# Substitutions in a nanobody against a cysteine hydrolase

The target is a cysteine hydrolase from Tissierellia bacterium, or possibly one domain of it: MLFAIDLQNDYFDPKGKFYIPSAEGIKKRLVDRLQRAVDTGEIIAYTKNIYPEDEYRERSAEVIQWAEDIYPAFKALLRQAEKFEKIHYGIAPEEALKFRTKFEHRKADYESIEFIGVETNVCVLSNVIIVQNIFPDSGLKISPERTAASDPELHRQAINTLAGLKVEVLTHES

The starting nanobody, numbered sequentially along its chain: QVQLVESGGGLVQVGGSLRLSCVVSGSISYIRVLGWYRQAPGKRREMVADINVEGYTDYAGSVKGRFTISRDNAKKTSYLQMNNVKPEDTGVYYCRLQLHFSYWGQGTQVTVSS

Predicted starting complex, target first:
Amino acid sequence: MLFAIDLQNDYFDPKGKFYIPSAEGIKKRLVDRLQRAVDTGEIIAYTKNIYPEDEYRERSAEVIQWAEDIYPAFKALLRQAEKFEKIHYGIAPEEALKFRTKFEHRKADYESIEFIGVETNVCVLSNVIIVQNIFPDSGLKISPERTAASDPELHRQAINTLAGLKVEVLTHES
Amino acid sequence: QVQLVESGGGLVQVGGSLRLSCVVSGSISYIRVLGWYRQAPGKRREMVADINVEGYTDYAGSVKGRFTISRDNAKKTSYLQMNNVKPEDTGVYYCRLQLHFSYWGQGTQVTVSS
Repeated sequence: MLFAIDLQNDYFDPKGKFYIPSAEGIKKRLVDRLQRAVDTGEIIAYTKNIYPEDEYRERSAEVIQWAEDIYPAFKALLRQAEKFEKIHYGIAPEEALKFRTKFEHRKADYESIEFIGVETNVCVLSNVIIVQNIFPDSGLKISPERTAASDPELHRQAINTLAGLKVEVLTHES
Repeated sequence: QVQLVESGGGLVQVGGSLRLSCVVSGSISYIRVLGWYRQAPGKRREMVADINVEGYTDYAGSVKGRFTISRDNAKKTSYLQMNNVKPEDTGVYYCRLQLHFSYWGQGTQVTVSS
């Protein structure tokens, strides 16, 4: 399984309020990894961060709709993927139950889970830990080359923290 | 510790101009979103403008076309150029730095007089 975290305009487009400049360097690697999952029939799931009512006081509804939308380069590749919406860093208990219920019936669907997306030390880290509690026997994987964060030091620290939690750190060739 | 220090506030005549500055200092490795907010007496603090790391801007409808936000990343500074000011622009102006959470300046008073 490939679990893509917050591949949205607000983080990936330079006009996004919360644009992550280092995400530019991973866009092609994300497209290639998503395309490989589509071509091989690998299960894809993704999160979508939804902004709370308070954000509508700061930005128009049209801007928020665009900000929440999937960045165009990924949109077609996620068309058949299972969506998990969230208003905080990790998916809420209800969405975590949905995730378990959706994928628990076939060991092949959850035996290996790779996490990609943004931010490495925030939403990626949070959802890796949540999924580890849902499927404690899963081989969880993260790629430094398919994740990004605003602070490069926090990106590195998050990867190291996850390695200490038995998450496999993928190399460039994987 | 991170500190935001506003300057450039004061008295300005209707139709006049004023430039606010905000300097970010302290132990911070990355400046993401810089913004300006204002609060009139008896009102809640409202967004005026913000600017992302790439220089893209957003404005409150009430100031669009009159105010301009900018940033100098080398100086860790944001600016608010206020042109053609109106009485309703009177208030305390706050600088904001937004990451996962926000840092706020202490505010600077802007008073528009006829």

Every structure here, and every gain, loss or tie in binding, is a computational estimate rather than a measurement.

1. Would you expect Val33Ile to destabilise the binder–target complex? Yes, a large loss of stability is predicted. This CDR1 residue rests against the target's Lys17 and Phe18 before and after, but the binder's Asn52 loses its packing against that lysine. The extra carbon may crowd a snug site. The starting sequence remains the working design.

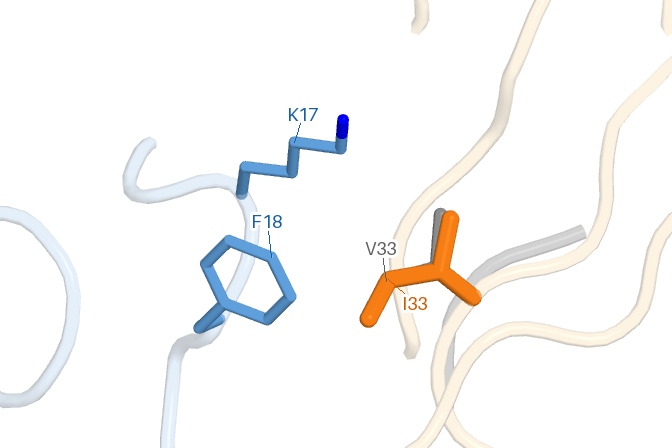
Val33Ile beside the target's Lys17 and Phe18, with the old side chain gray, the new one orange and target residues blue. Only one of the repeated predictions is pictured each time, with dashes for its possible hydrogen bonds; the text goes by what most predictions agree on, which may be fewer bonds.

2. Does Glu54Val help or harm binding? It is predicted to help. Both side chains at this CDR2 position lie against the target's Pro14 and Tyr19. Those rings offer a largely nonpolar surface, which probably suits valine better than a charged carboxylate. Val54 joins the working design.

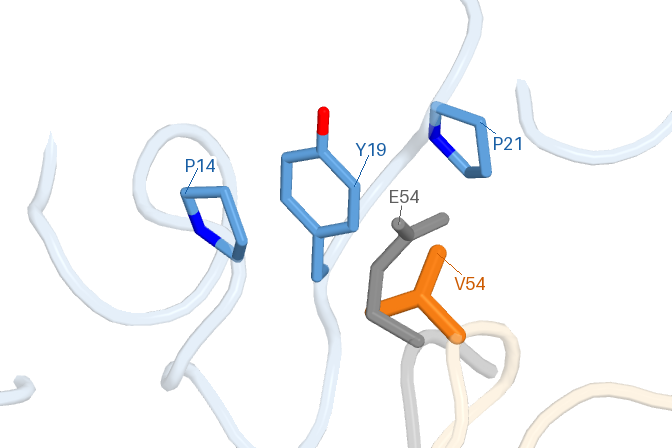
Glu54Val with the target's Pro14, Tyr19 and Pro21.

3. What does Tyr30Phe/Asn52Asp/Tyr56Phe do to affinity for the target? It sharply lowers predicted affinity and is dropped. In the working design, Tyr30 in CDR1 touches the target's Ser150, while in CDR2 Tyr56 meets the target's Lys15 and Asn52 hydrogen-bonds to the backbone of Pro14 and Gly16. The variant cannot be placed reliably. Aspartate lacks asparagine's hydrogen-bond donor, a possible cause, though three changes came together.

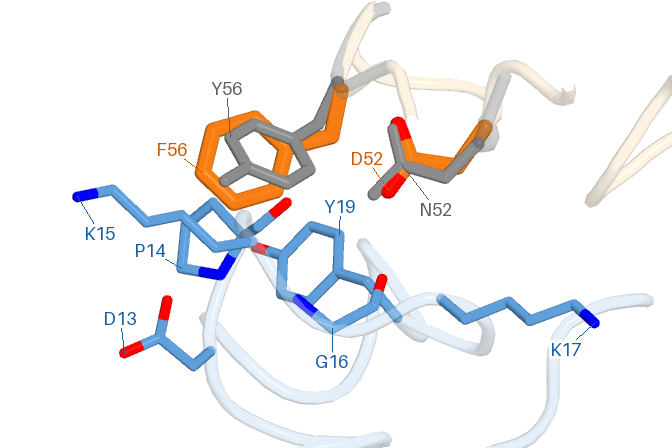
Asn52Asp and Tyr56Phe laid onto the earlier design's pose, near the target's Pro14 to Lys17.

4. How does Arg32Ile/Tyr56Asn/Leu99Phe affect binding? It impairs modelled binding, so the working design stands. In CDR1, Ile32 packs against the target's Phe18 and Ser150 but forfeits arginine's hydrogen bonds to them and its salt bridge to Glu119. Asn56 trades packing on the target's Lys15 for a hydrogen bond to the Pro14 backbone. Position 99 in CDR3 only grazes the target either way. No single substitution can be blamed.

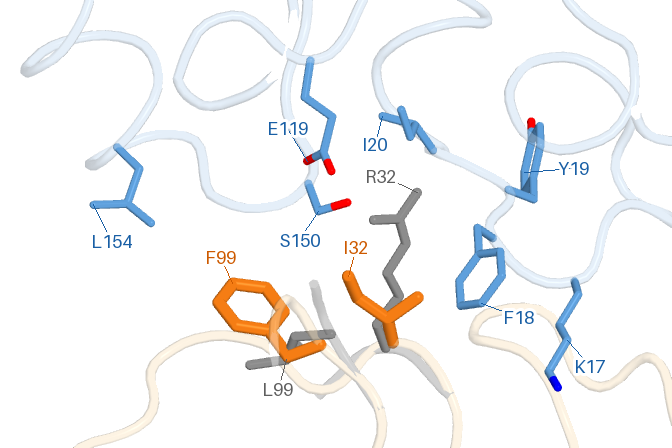
Arg32Ile and Leu99Phe among the target's Phe18, Glu119, Ser150 and Leu154.

5. Is binding preserved in the Val53Leu variant? No, it is predicted to fall, and valine stays. Val53 in CDR2 touches the target's Tyr19 and Pro21, whereas leucine keeps only Pro21. The neighbouring Asn52 and Val54 also lose their packing on the target's Lys17 and Pro14, respectively, suggesting that the longer side chain unsettles the loop.

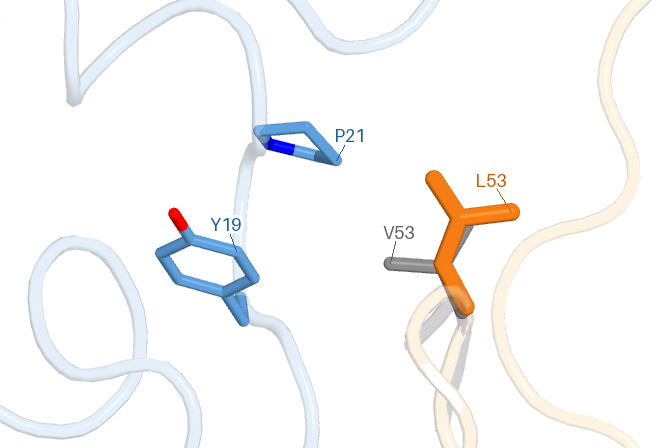
Val53Leu beside the target's Tyr19 and Pro21.

6. With Leu99Gln/His100Tyr, is binding tightened or loosened? Tightened, according to the prediction, and both CDR3 substitutions are carried forward. His100 lay against the target's Tyr89 and made a backbone hydrogen bond to it. Tyr100 instead hydrogen-bonds to the target's Glu119 and packs against Val122 and Leu154, a mixed surface that suits a ring with a polar tip. Gln99 gives up leucine's faint contact with the target's Phe18. Tyrosine is the likelier contributor, but this step does not separate them.

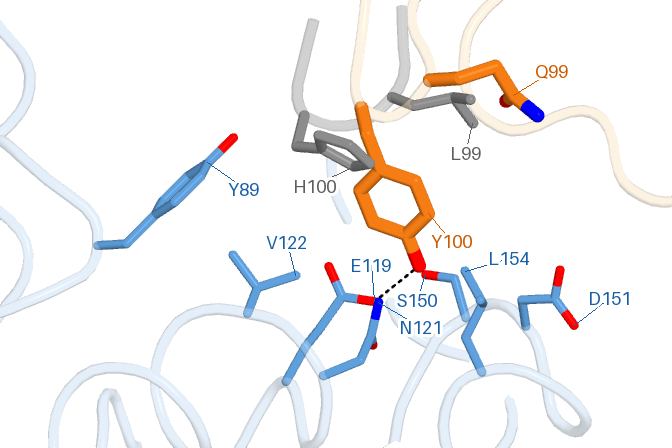
His100Tyr and Leu99Gln near the target's Tyr89, Glu119, Val122 and Leu154.

7. Would you expect Asp58Asn to destabilise the complex? No, predicted stability stays about the same. The binder's Asp58, in CDR2, only brushes the target's Arg59, and asparagine makes no lasting contact. The charge seems to matter little at this edge of the interface. The working design keeps aspartate.

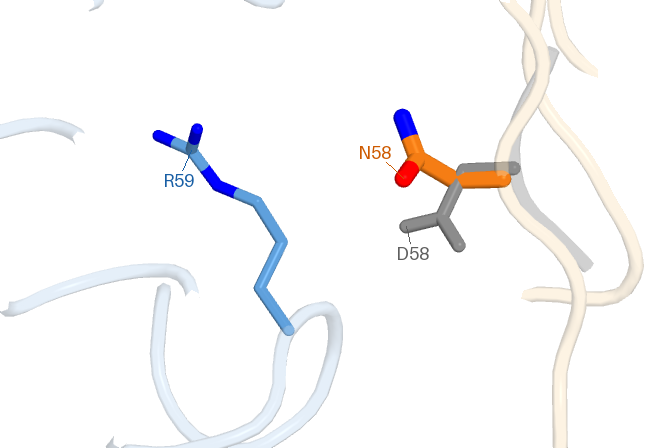
Asp58Asn near the target's Arg59.

8. Does Asp50Thr/Asn52Arg/Tyr56Ala help or harm binding? It does severe predicted harm and is discarded. These CDR2 positions supplied a salt bridge to the target's Lys17, hydrogen bonds to the backbone of Pro14 and Gly16, and packing on Lys15. No trustworthy binding arrangement emerges for the variant. A bulky, positive arginine facing a loop with two lysines may fit badly, but its effect is not isolated.

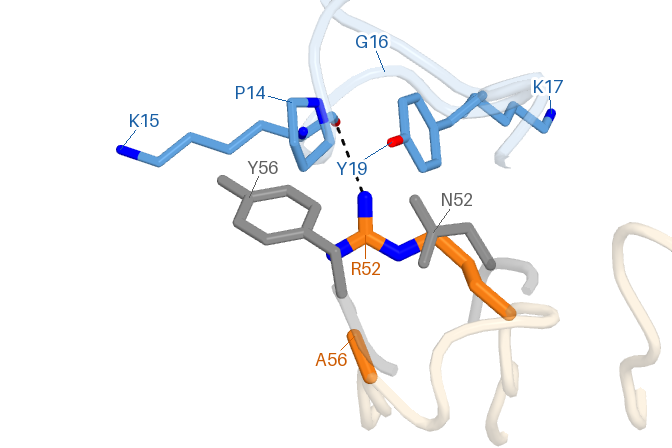
Asn52Arg and Tyr56Ala beside the target's Pro14 to Lys17.

9. What does Val54Ile/Tyr56Ile do to affinity? It greatly lowers computed affinity, and neither isoleucine is kept. Position 54 still meets the target's Pro14 and Tyr19, and position 56 still meets Lys15. Farther away, the binder's Tyr100 loses its hold on the target's Glu119 and Leu154 and gains a backbone hydrogen bond to Tyr89. The binder may have shifted, though the local contacts do not show why.

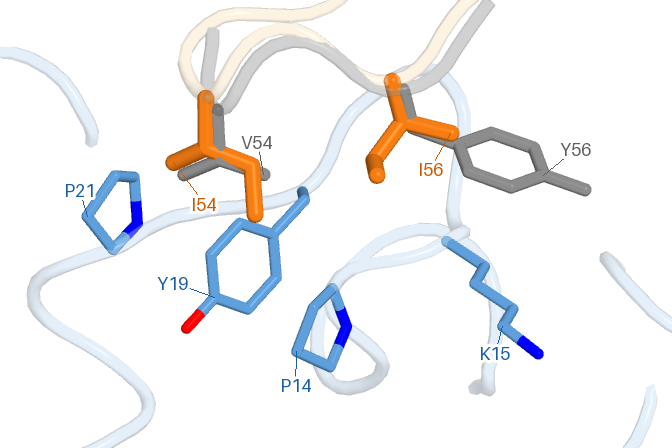
Val54Ile and Tyr56Ile with the target's Pro14, Lys15 and Tyr19.

10. How does Ile31Leu affect binding? It leaves predicted binding essentially unchanged. In this design neither side chain at this CDR1 position touches the target consistently, so exchanging two similar hydrocarbons plausibly makes little difference. Ile31 stays.

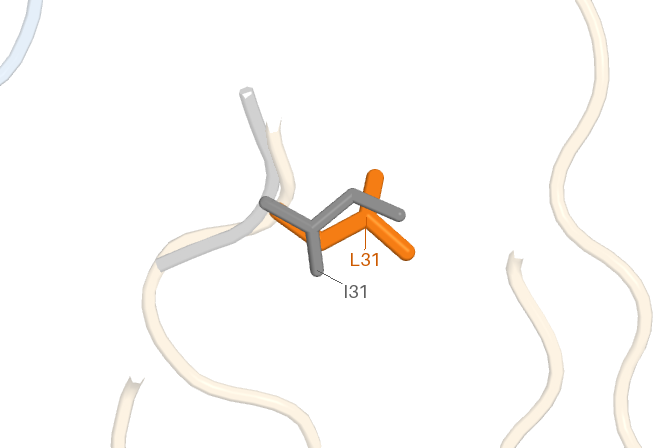
Ile31Leu, with no target residue close enough to be drawn.

11. Is binding preserved in the Arg32Pro/Asn52Gln/Val54Ile variant? No, predicted binding drops steeply, and the variant is rejected. The replaced residues contacted the target's Phe18, Glu119 and Ser150 from CDR1, and Pro14, Gly16, Lys17 and Tyr19 from CDR2. Where their replacements sit is uncertain. Proline could distort CDR1, and glutamine could overshoot asparagine's backbone partners, but these possibilities cannot be untangled here.

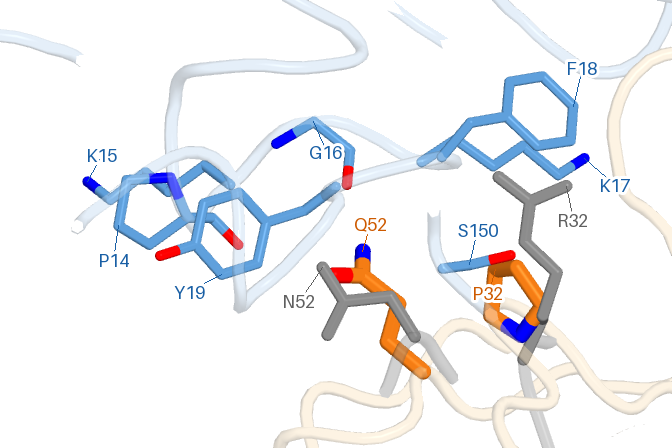
Asn52Gln and Arg32Pro near the target's Pro14 to Tyr19 and Ser150.

12. With Asn52Ser, is binding tightened or loosened? Much loosened, by the look of the model, so asparagine stays. Serine loses the hydrogen bonds to the target's Pro14 and Gly16 backbone and merely skims Gly16 and Lys17. The binder's Val54 also slips off the target's Pro14, while Tyr100 gains a backbone hydrogen bond to Tyr89. This lone substitution suggests that an amide of asparagine's length anchors CDR2, consistent with the losses in steps 3, 8 and 11.

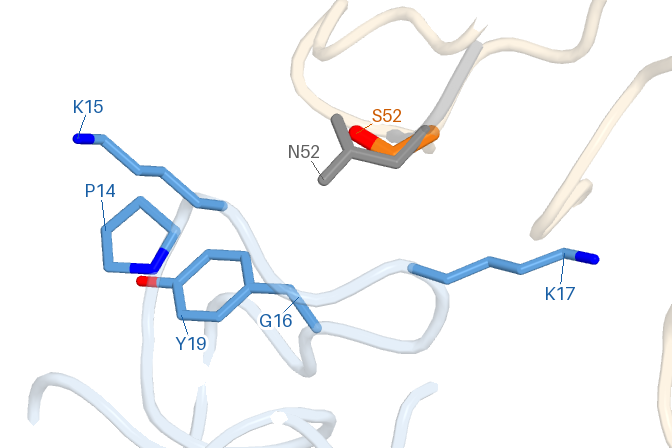
Asn52Ser beside the target's Pro14, Gly16 and Lys17.

13. Would you expect Asp50Ser to destabilise the complex? No, computed stability hardly moves. The binder's Asp50 forms a salt bridge with the target's Lys17, and serine offers no regular contact in its place. The attraction may barely repay the cost of taking water away from two charges. With nothing gained, the working design retains Asp50.

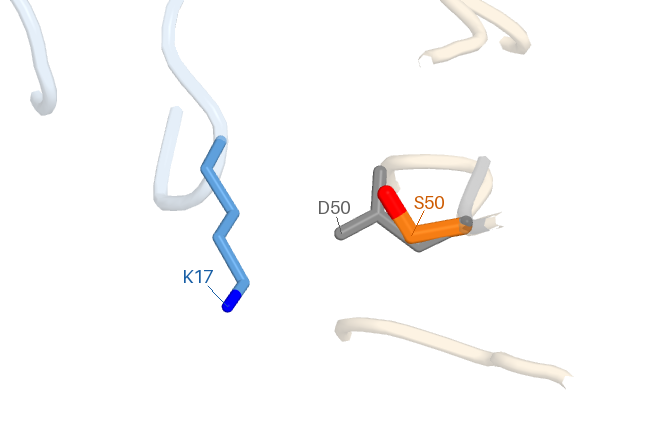
Asp50Ser beside the target's Lys17.

14. Does Tyr100Lys help or harm binding? It is predicted to harm it greatly, and tyrosine stays. The hydrogen bond to the target's Glu119 and the packing on Val122 and Leu154 disappear, leaving only a glancing contact with Tyr89. Lysine forms no salt bridge with the target's nearby acids, so filling this site appears to matter more than offering an opposite charge.

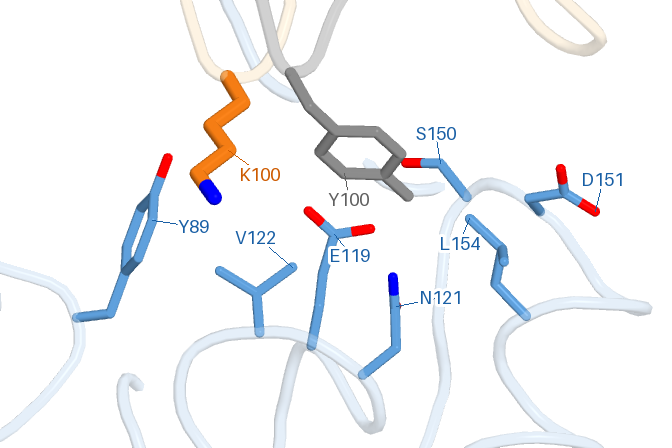
Tyr100Lys among the target's Tyr89, Glu119, Val122 and Leu154.

15. What does Tyr56Val/Tyr100Glu do to affinity? It lowers the expected affinity and is set aside. Val56 keeps tyrosine's contact with the target's Lys15. Glu100, like lysine before it, loses the target's Glu119, Val122 and Leu154 and just reaches Tyr89. Removing the ring at position 100 is the likely cost, although Val56 may also affect the result.

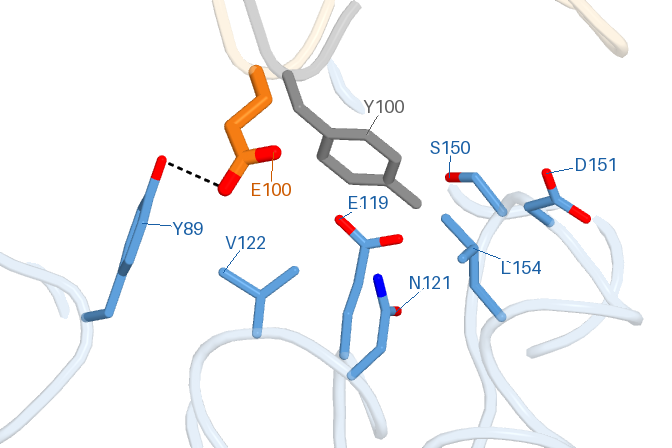
Tyr100Glu near the target's Tyr89, Glu119, Val122 and Leu154.

16. How does Arg32Leu/Asn52Leu affect binding? It badly impairs predicted binding, and the working design is unchanged. Leucine's side chain can reproduce neither Arg32's polar contacts with the target's Phe18, Glu119 and Ser150 nor Asn52's hydrogen bonds to Pro14 and Gly16. The variant's placement is unresolved. Given step 12, losing Asn52 could be enough, so this says little about position 32.

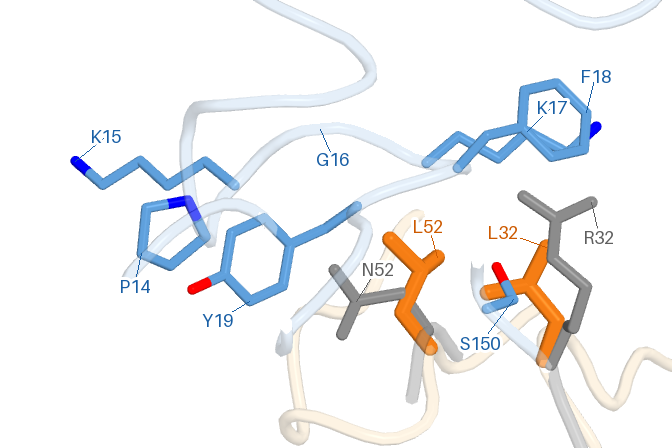
Arg32Leu and Asn52Leu laid onto the earlier design's pose, near the target's Pro14 to Tyr19 and Ser150.

17. Is binding preserved in the Val33Glu variant? No, a large reduction is predicted, and valine is retained. Glutamate gains a salt bridge to the target's Lys17 but loses contact with Phe18. The binder's Asn52 and Gln98 also lose their packing and hydrogen bond, respectively, with that lysine. Together with step 1, this suggests a site that needs a side chain both compact and nonpolar.

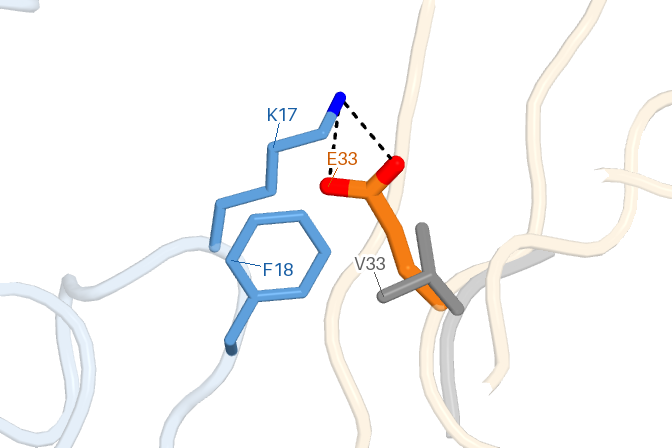
Val33Glu beside the target's Lys17 and Phe18.

18. With Tyr30Val/Arg32Gly/Asp58Asn, is binding tightened or loosened? Tightened, in the model, and all three enter the working design. Val30 and Gly32 make no persistent contacts, giving up tyrosine's packing on the target's Ser150 and all of arginine's interactions. However, the binder's Ile31 now packs against the target's Ser150 and Asp151, and framework Met47 against the target's Glu58. The binder's Asn58 skims the target's Glu58 and Arg59. The target's Lys17 loses a hydrogen bond from the binder's Gln98 but also an unfavourable closeness to Arg96. Since Asp58Asn alone was neutral, smaller CDR1 side chains may be letting the loop settle differently, though neither is tested alone.

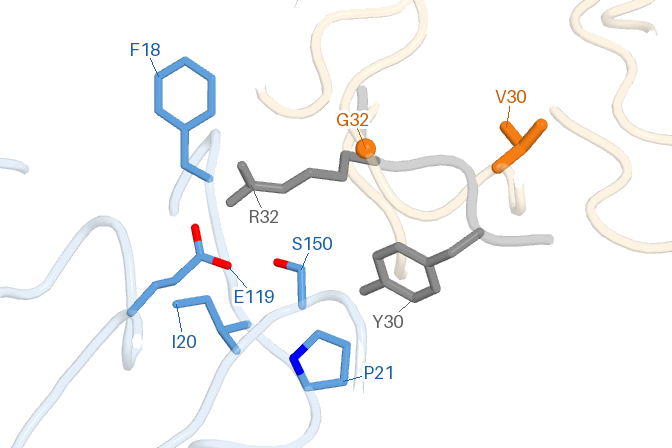
Arg32Gly and Tyr30Val near the target's Phe18, Pro21, Glu119 and Ser150.

The best design overall carries Tyr30Val/Arg32Gly/Glu54Val/Asp58Asn/Leu99Gln/His100Tyr. It has a confidently modelled interface and is predicted to bind far better than the starting nanobody.

Its sequence is: QVQLVESGGGLVQVGGSLRLSCVVSGSISVIGVLGWYRQAPGKRREMVADINVVGYTNYAGSVKGRFTISRDNAKKTSYLQMNNVKPEDTGVYYCRLQQYFSYWGQGTQVTVSS

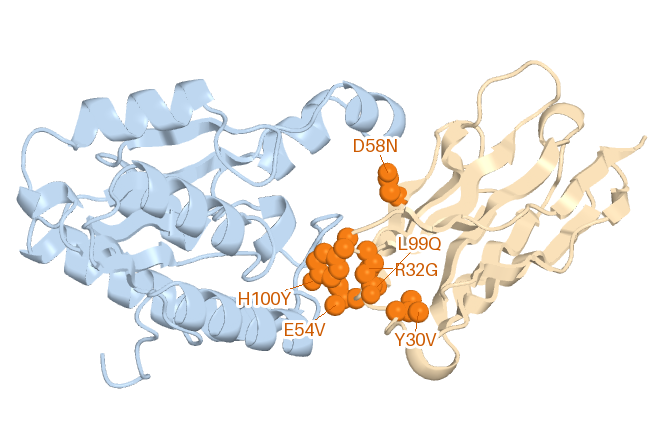
The whole final complex, with the target pale blue, the binder pale orange and side chains that differ from the start as orange spheres.

Along the target's stretch from Pro14 to Pro21, the predictions favor a close fit. The binder's Asn52 supplies the backbone hydrogen bonds, and every variant replacing it fares far worse. Compact valines suit binder positions 33, 53 and 54, covering the target's Lys17 and Phe18, Pro21, and Pro14 and Tyr19, respectively. The binder's Tyr56 rests on the target's Lys15, but is never varied alone.

At the patch formed by the target's Glu119, Val122, Asp151 and Leu154, the predictions favor tyrosine at binder position 100, combining packing with hydrogen bonds. Beside it, the binder's Ile31 meets the target's Ser150 and Asp151 in the design with small residues at 30 and 32. The binder's Tyr37, Met47 and Arg96 engage the target's Glu58, though their importance is untested.

The predictions argue against enlarging the binder's Val33 or Val53, replacing Asn52, or putting charged side chains at 33, 54 or 100. They give little reason to chase salt bridges: those from Arg32 and Asp50 can be spared, and the one gained by Glu33 comes with a large predicted loss of binding.